# Mutating a minibinder against a thioesterase domain-containing protein

The target is a thioesterase domain-containing protein.

Target sequence: MGLHFTSIEDGHSRCSLEIREGHFNPYGVVHGGVIYSLADTGMGGALYSRLKGDELCSTVEIKIVYFRPVTSGTLTCDSEVIRRGRRLAFTESEIRRGDRLIAKATGTFSIFKADGGLG

Starting binder: GDIFLSFPASQIPKVEAFIREFRKKHAKDELGGIELTIYSFYDENGELKAFLSIHHENDSERLMRRAARMVKKRLRQ

In silico complex, binder last:
Amino acid sequence: MGLHFTSIEDGHSRCSLEIREGHFNPYGVVHGGVIYSLADTGMGGALYSRLKGDELCSTVEIKIVYFRPVTSGTLTCDSEVIRRGRRLAFTESEIRRGDRLIAKATGTFSIFKADGGLG
Amino acid sequence: GDIFLSFPASQIPKVEAFIREFRKKHAKDELGGIELTIYSFYDENGELKAFLSIHHENDSERLMRRAARMVKKRLRQ
């Protein structure tokens, strides 16, 4: 997809995506699924910075609102962990093209250990 | 939704090899819908860090957890 992180620290992340051939729907605008994936990955990255070494996280739910179509340029996605509990975390994300707000998302993530948490 | 799994950046070549083998082996079974993506970045101390995003085209948590276990097993070898 061409997504890369430019920063991850203390419950925040920024990632970017250069719009390329393959990101477009048949109407010549970036697929909503690409924007959704950018938000999901961005929020996941932000939460990663708050995980212990033996923890994983997975998306439970993302709510996303699309404000503007995008046809070119670079998207930036700024994400933040709003609250981390023991087994759940709540996050937010904003996706922009320059100064234009493209989409806004909120997310709920589960936090678990790879072995299923025998404890 | 995705599963995110951290691993030492020194193991990036091993995870890359695993991804290539995984795609080849599982192209036609139920794990063929799994996409594995490496992300790397420098932390505030200048150290290279890495994590893996595990995505399933239909959001199957069962299959994504299975893939996560396979990656962890490979990392122990």

All structures and binding changes here are computed predictions, not laboratory measurements.

## The binder's sheet and second helix

Problem 1. The starting binder is the first reference, meaning the best design so far. Would it be predicted to bind better or worse after F4→M, in its first strand?

Solution. Worse. A flexible side chain replaces an aromatic ring, but neither version is placed reliably on the target, so contacts cannot explain the drop. The reference stays.

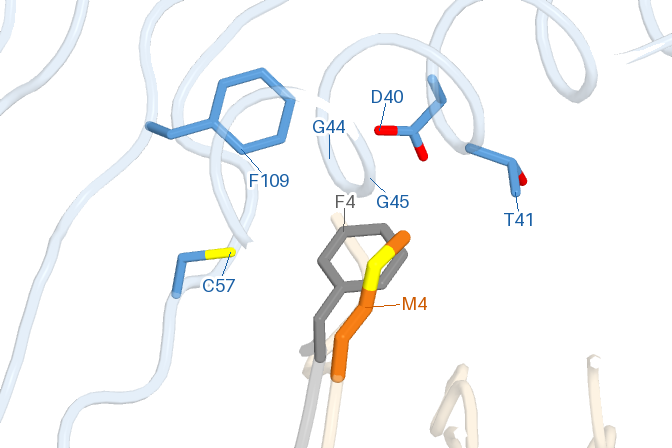
F4→M near target D40, T41, G44, C57 and F109, with the old side chain gray, the new one orange and target residues blue. Throughout, dashed lines are the polar contacts of just the one model drawn; the text counts only contacts that most of the models share.

Problem 2. Only variants predicted to improve binding are kept. Does R69→Y, in the binder's second helix, qualify?

Solution. It doesn't; predicted binding is about flat. Trading a positive charge for an aromatic ring leaves the binder's placement uncertain, and the mutation is dropped.

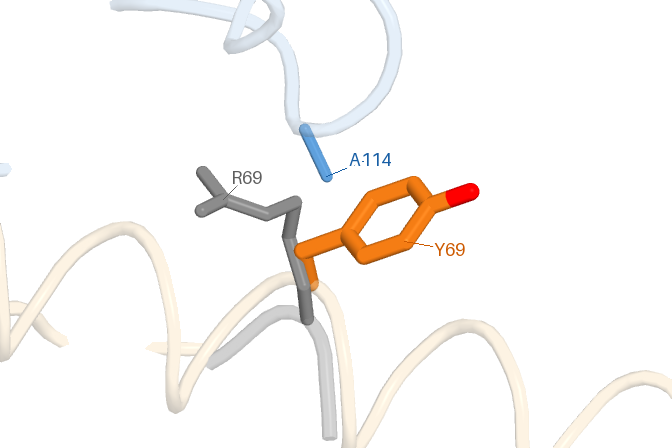
R69→Y, shown with target A114.

Problem 3. Does F4→A + F51→N, in binder strands 1 and 3, leave predicted binding unchanged?

Solution. No, it goes down, and the reference stays. Removing two large hydrophobic rings could cost packing surface, but there is no dependable model of the complex to confirm this or to separate the mutations.

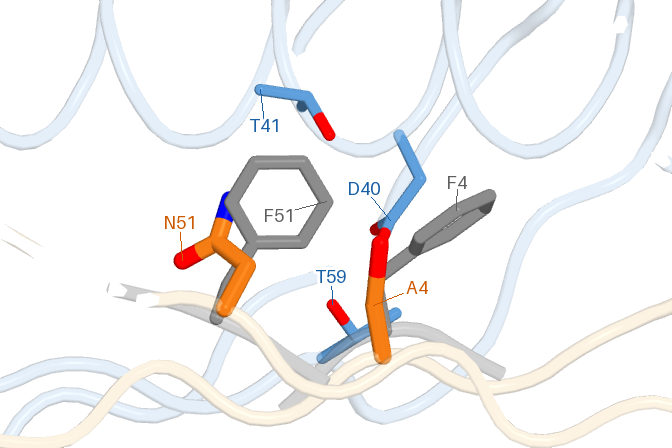
F4→A + F51→N near target D40, T41 and T59, with the old binder laid onto the new pose.

Problem 4. Rate D2→Y + E61→N, in binder strand 1 and helix 2: helps, hurts or neutral?

Solution. Neutral, by prediction. The binder sheds two negative charges and gains a bulky ring, yet still finds no definite position on the target. Neither mutation is kept.

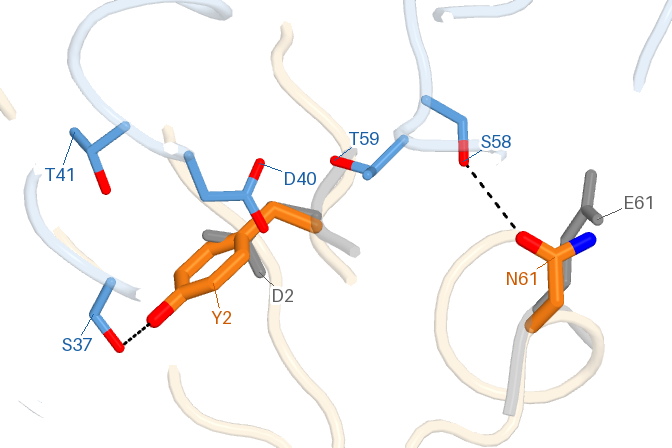
D2→Y + E61→N, with target S37, D40, T41, S58 and T59.

Problem 5. Can R69→K, in binder helix 2, be regarded as beneficial for engaging the target?

Solution. No, it is predicted to be inconsequential. Lysine preserves the positive charge, and the docking remains unresolved, as it does with tyrosine here. The starting binder is still the reference.

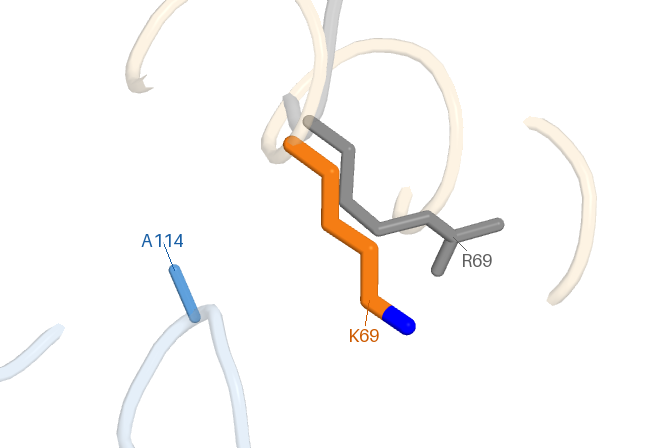
R69→K, shown with target A114.

Problem 6. Is D2→S, in binder strand 1, a good or a bad idea for binding?

Solution. A good idea: predicted affinity rises greatly, and this becomes the reference. The binder now takes up a well-defined position. Its S2 hydrogen-bonds to target D40 and makes backbone hydrogen bonds with target T59, including main chain to main chain, as neighboring strands do.

The old aspartate probably repels target D40. Tyrosine also removes that charge in round 4, alongside E61→N, without benefit, so serine's small size seems to matter too.

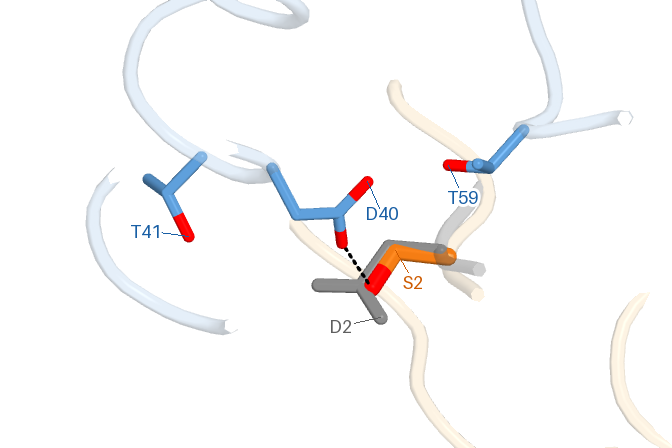
D2→S, with target D40, T41 and T59.

## Charged positions facing target E9 and D115

Problem 7. Would the binder be expected to bind better or worse after E44→D, in one of its loops?

Solution. Neither; the prediction is similar and the reference stays. Both acids lie close to target E9, so shortening the side chain leaves like charges facing each other.

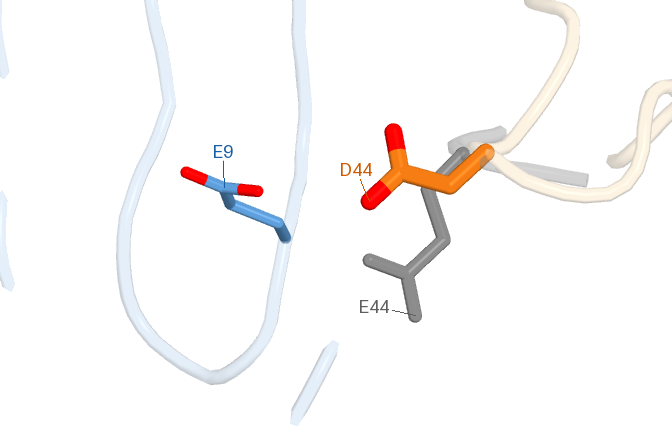
E44→D beside target E9.

Problem 8. With a budget only for variants that improve predicted binding, does E44→K qualify at that same loop position?

Solution. It qualifies; predicted binding goes up. Binder K44 rests against target E9 and forms a salt bridge with it. Turning repulsion into attraction plausibly explains why lysine helps where aspartate does not. K44 joins S2 in the reference.

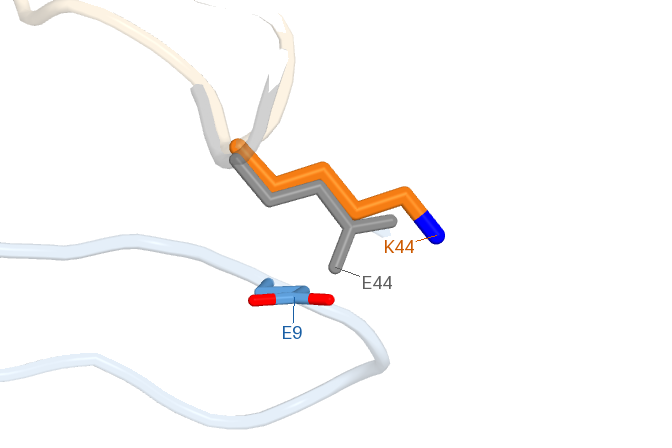
E44→K beside target E9.

Problem 9. Does R76→K, near the end of binder helix 2, leave modelled binding unchanged?

Solution. Yes, essentially. Binder R76 has no consistent partner in the reference, whereas K76 forms a salt bridge with target D115, and binder R65 gains contact with target L118. These additions bring no clear gain, for reasons the contacts do not reveal. R76 stays.

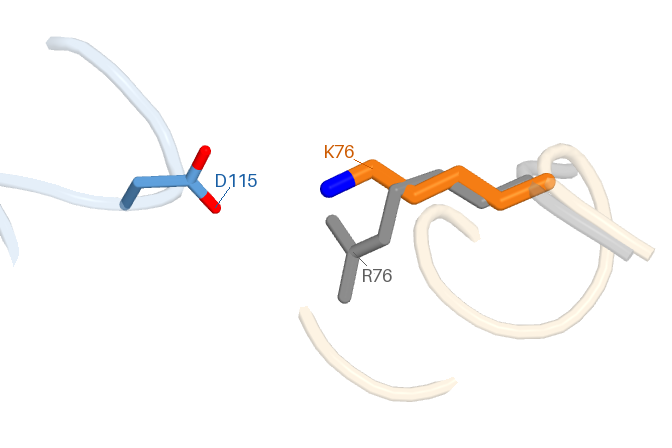
R76→K beside target D115.

## The sheet around target Y48

Problem 10. Does F51→V + E61→I, in binder strand 3 and helix 2, help, hurt or make no difference?

Solution. It hurts predicted binding badly and is discarded. In the reference, binder F51 nestles among target F5, I8, G45 and Y48, and binder E61 hydrogen-bonds to target S58. The variant cannot be placed reliably at all. Valine may be too short to cover that hydrophobic patch, and isoleucine's side chain cannot hydrogen-bond, but this round does not separate the two effects.

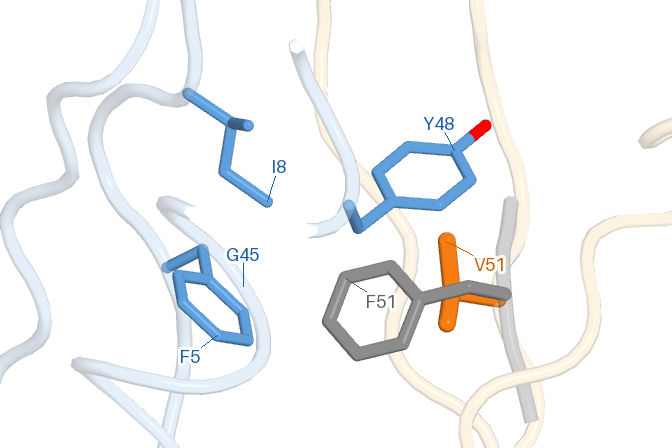
F51→V, with target F5, I8, G45 and Y48.

Problem 11. Can S6→P, in binder strand 1, be counted as beneficial for engaging the target?

Solution. Yes, it is predicted to be beneficial, and P6 enters the reference. Serine touches target Y48, while proline reaches both Y48 and L51, although binder I3 loses contact with target L56. Proline often disrupts strands, but here its nonpolar ring appears to suit the hydrophobic surface better than a hydroxyl does.

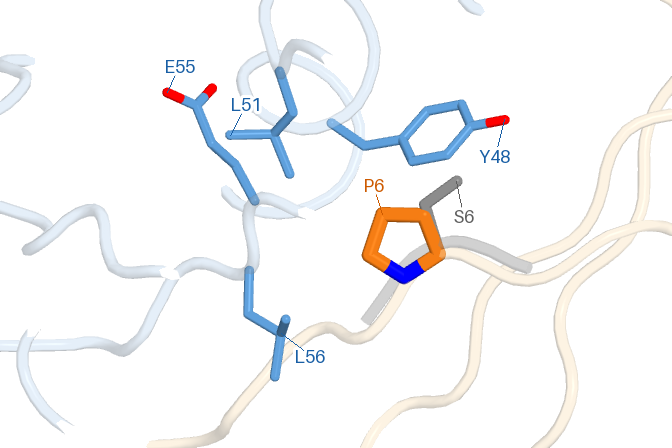
S6→P, with target Y48, L51, E55 and L56.

Problem 12. F4→N + K49→R, in binder strands 1 and 3: good idea or bad idea?

Solution. Bad idea; predicted binding drops sharply and the reference stays. Binder F4 lies against target D40, T41, G44, C57 and F109. Asparagine retains only G44 and C57, including the backbone pairing with C57. Meanwhile binder R49 leans on target Y48, which lysine merely grazes. Loss of the ring is the likelier cause, in line with round 1, though it is not isolated here.

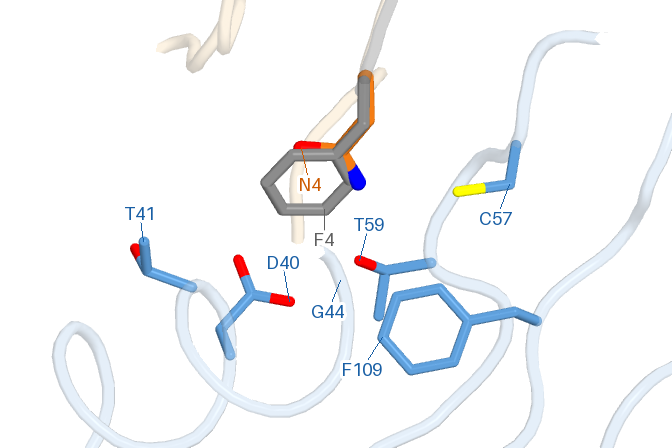
F4→N, with target D40, T41, G44, C57 and F109.

## The binder's N-terminus and third strand

Problem 13. Would predicted binding be better or worse after G1→Y + K44→L, at the binder's N-terminus and in its loop?

Solution. Much worse, so neither is kept. Binder G1 makes a backbone hydrogen bond to target Y36, whereas Y1 lies against target T59 instead. Binder L44 still touches target E9 but offers no opposite charge, and binder E61 loses its hydrogen bond to target S58. Either mutation, or both, could be responsible.

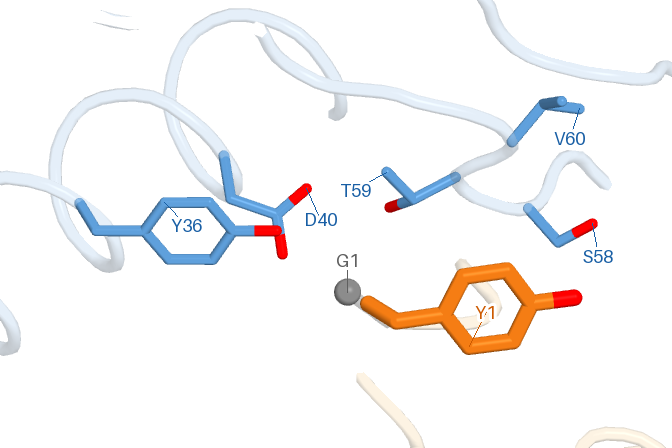
G1→Y, with target Y36, D40, S58, T59 and V60.

Problem 14. A variant earns its place only by improving predicted binding. Does S2→H + I3→M, in binder strand 1, qualify?

Solution. It doesn't; predicted binding falls steeply and the reference stays. Binder H2 keeps the hydrogen bonds to target D40 and T59 and also presses against D40. Binder M3 adds target L56 to isoleucine's partners, S58 and F112.

Elsewhere, however, binder G1 and E61 lose their hydrogen bonds to target Y36 and S58, and binder F4 loses touch with target D40. The new side chains may crowd the strand and shift its neighbors, although the pair cannot be disentangled.

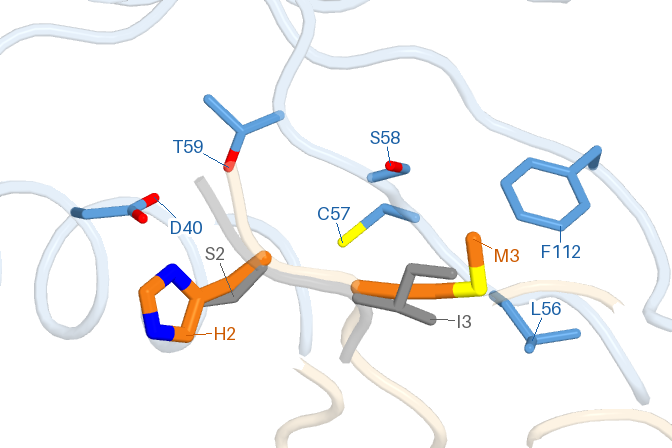
S2→H + I3→M, with target D40, L56, S58, T59 and F112.

Problem 15. Does F51→D, in binder strand 3, leave computed binding unchanged?

Solution. No, it goes far down, and F51 is retained. The ring covers target F5, G45 and Y48 in the reference, while the aspartate variant has no trustworthy placement. This single mutation shows that the position matters in its own right, probably because burying a charge against a nonpolar patch is costly and the ring's packing is gone.

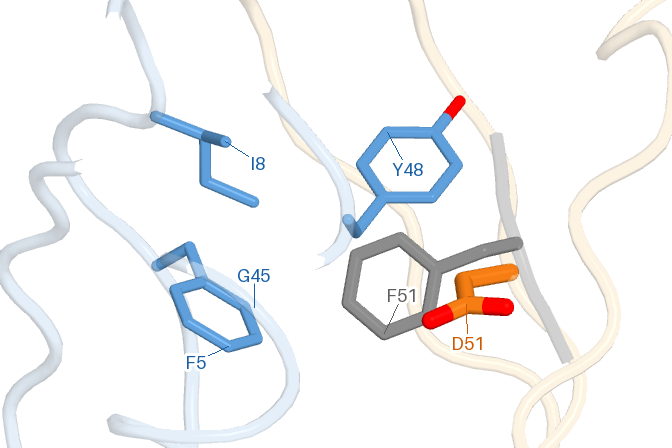
F51→D, with target F5, I8, G45 and Y48.

## The paired strands, helix 2 and the aromatic face

Problem 16. Rate I3→T + K72→V, in binder strand 1 and helix 2: helps, hurts or neutral?

Solution. It helps predicted binding, and both mutations enter the reference. Binder I3 rests on target S58 and F112, whereas T3 hydrogen-bonds to S58, which loses its bond with binder E61. Binder V72 touches target A114, as lysine does. Threonine keeps a strand-friendly branched shape while offering a hydroxyl to a polar partner, and valine is a reasonable match for alanine. Either could supply the gain.

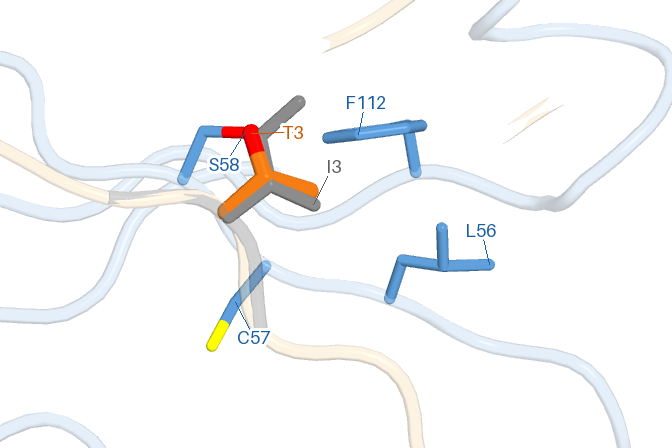
I3→T, with target L56, C57, S58 and F112.

Problem 17. Can Y39→F + V72→F, in binder strand 2 and helix 2, be regarded as beneficial?

Solution. No, it is predicted to be detrimental, and the reference stays. Binder F39 keeps tyrosine's contacts with target L3, F5 and T41. Binder F72 extends beyond target A114 to D115 and L118. The contacts do not explain the decline, and touching more of the target evidently guarantees nothing.

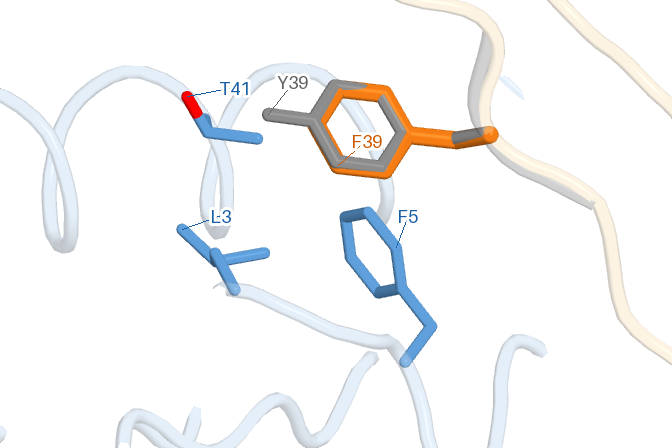
Y39→F, with target L3, F5 and T41.

Problem 18. Is F41→Y + F51→Y, in binder strands 2 and 3, a good or a bad idea for binding?

Solution. A bad idea; predicted binding drops heavily and neither is kept. In the reference, binder F41 meets target I8 and Y48, and binder F51 meets those along with target F5 and G45. With a hydroxyl added to each ring, the binder no longer docks convincingly. The patch may lack room or hydrogen-bond partners for one or both hydroxyls.

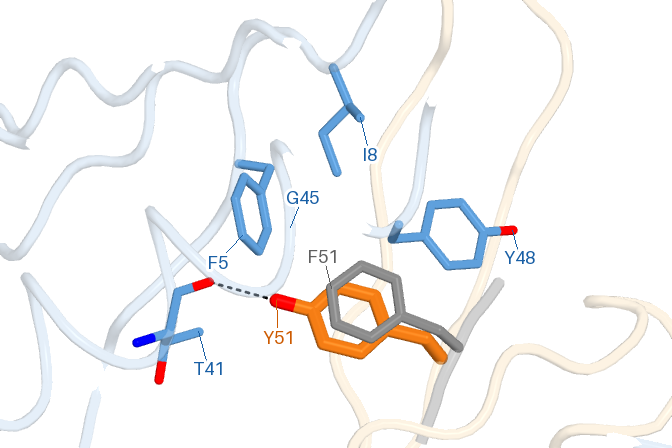
F51→Y, with target F5, I8, T41, G45 and Y48.

## The whole interface

The best design is the reference from round 16, carrying D2→S + I3→T + S6→P + E44→K + K72→V. It is predicted to bind far better than the starting binder, with a confidently modelled interface.

Final binder: GSTFLPFPASQIPKVEAFIREFRKKHAKDELGGIELTIYSFYDKNGELKAFLSIHHENDSERLMRRAARMVVKRLRQ

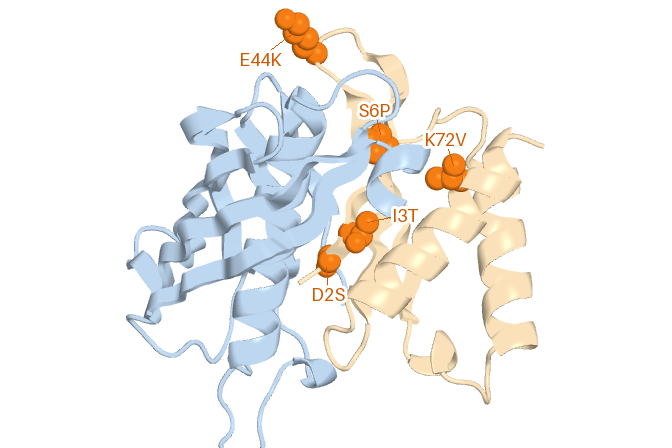
The final complex, with the target pale blue, the binder pale orange and side chains that differ from the start as orange spheres.

The predictions favor a binder strand that pairs its backbone with target C57 and T59. Along it, they prefer a small, uncharged hydrogen-bonding residue at binder position 2 beside target D40, phenylalanine at position 4, and proline at position 6 against target Y48 and L51. Threonine at binder position 3 and valine at 72 are favored as a pair.

They also favor an aromatic sheet face, with binder F51 and F41 over the hydrophobic patch around target I8 and Y48, and binder Y39 against target L3, F5 and T41. Of these, only F51 is tested alone. A positive side chain at binder position 44 suits target E9. In the final model, helix 2 adds contacts from binder R65 to target F112 and G117 and from binder R69 to target L118, and binder R76 now forms a salt bridge with target D115.

The predictions argue against acids facing target D40 or E9, and against replacing the rings at binder positions 4 and 51. On the weaker evidence of paired mutations, they also disfavor bulky residues at the binder's N-terminus and added hydroxyls on the rings that cover target I8 and Y48.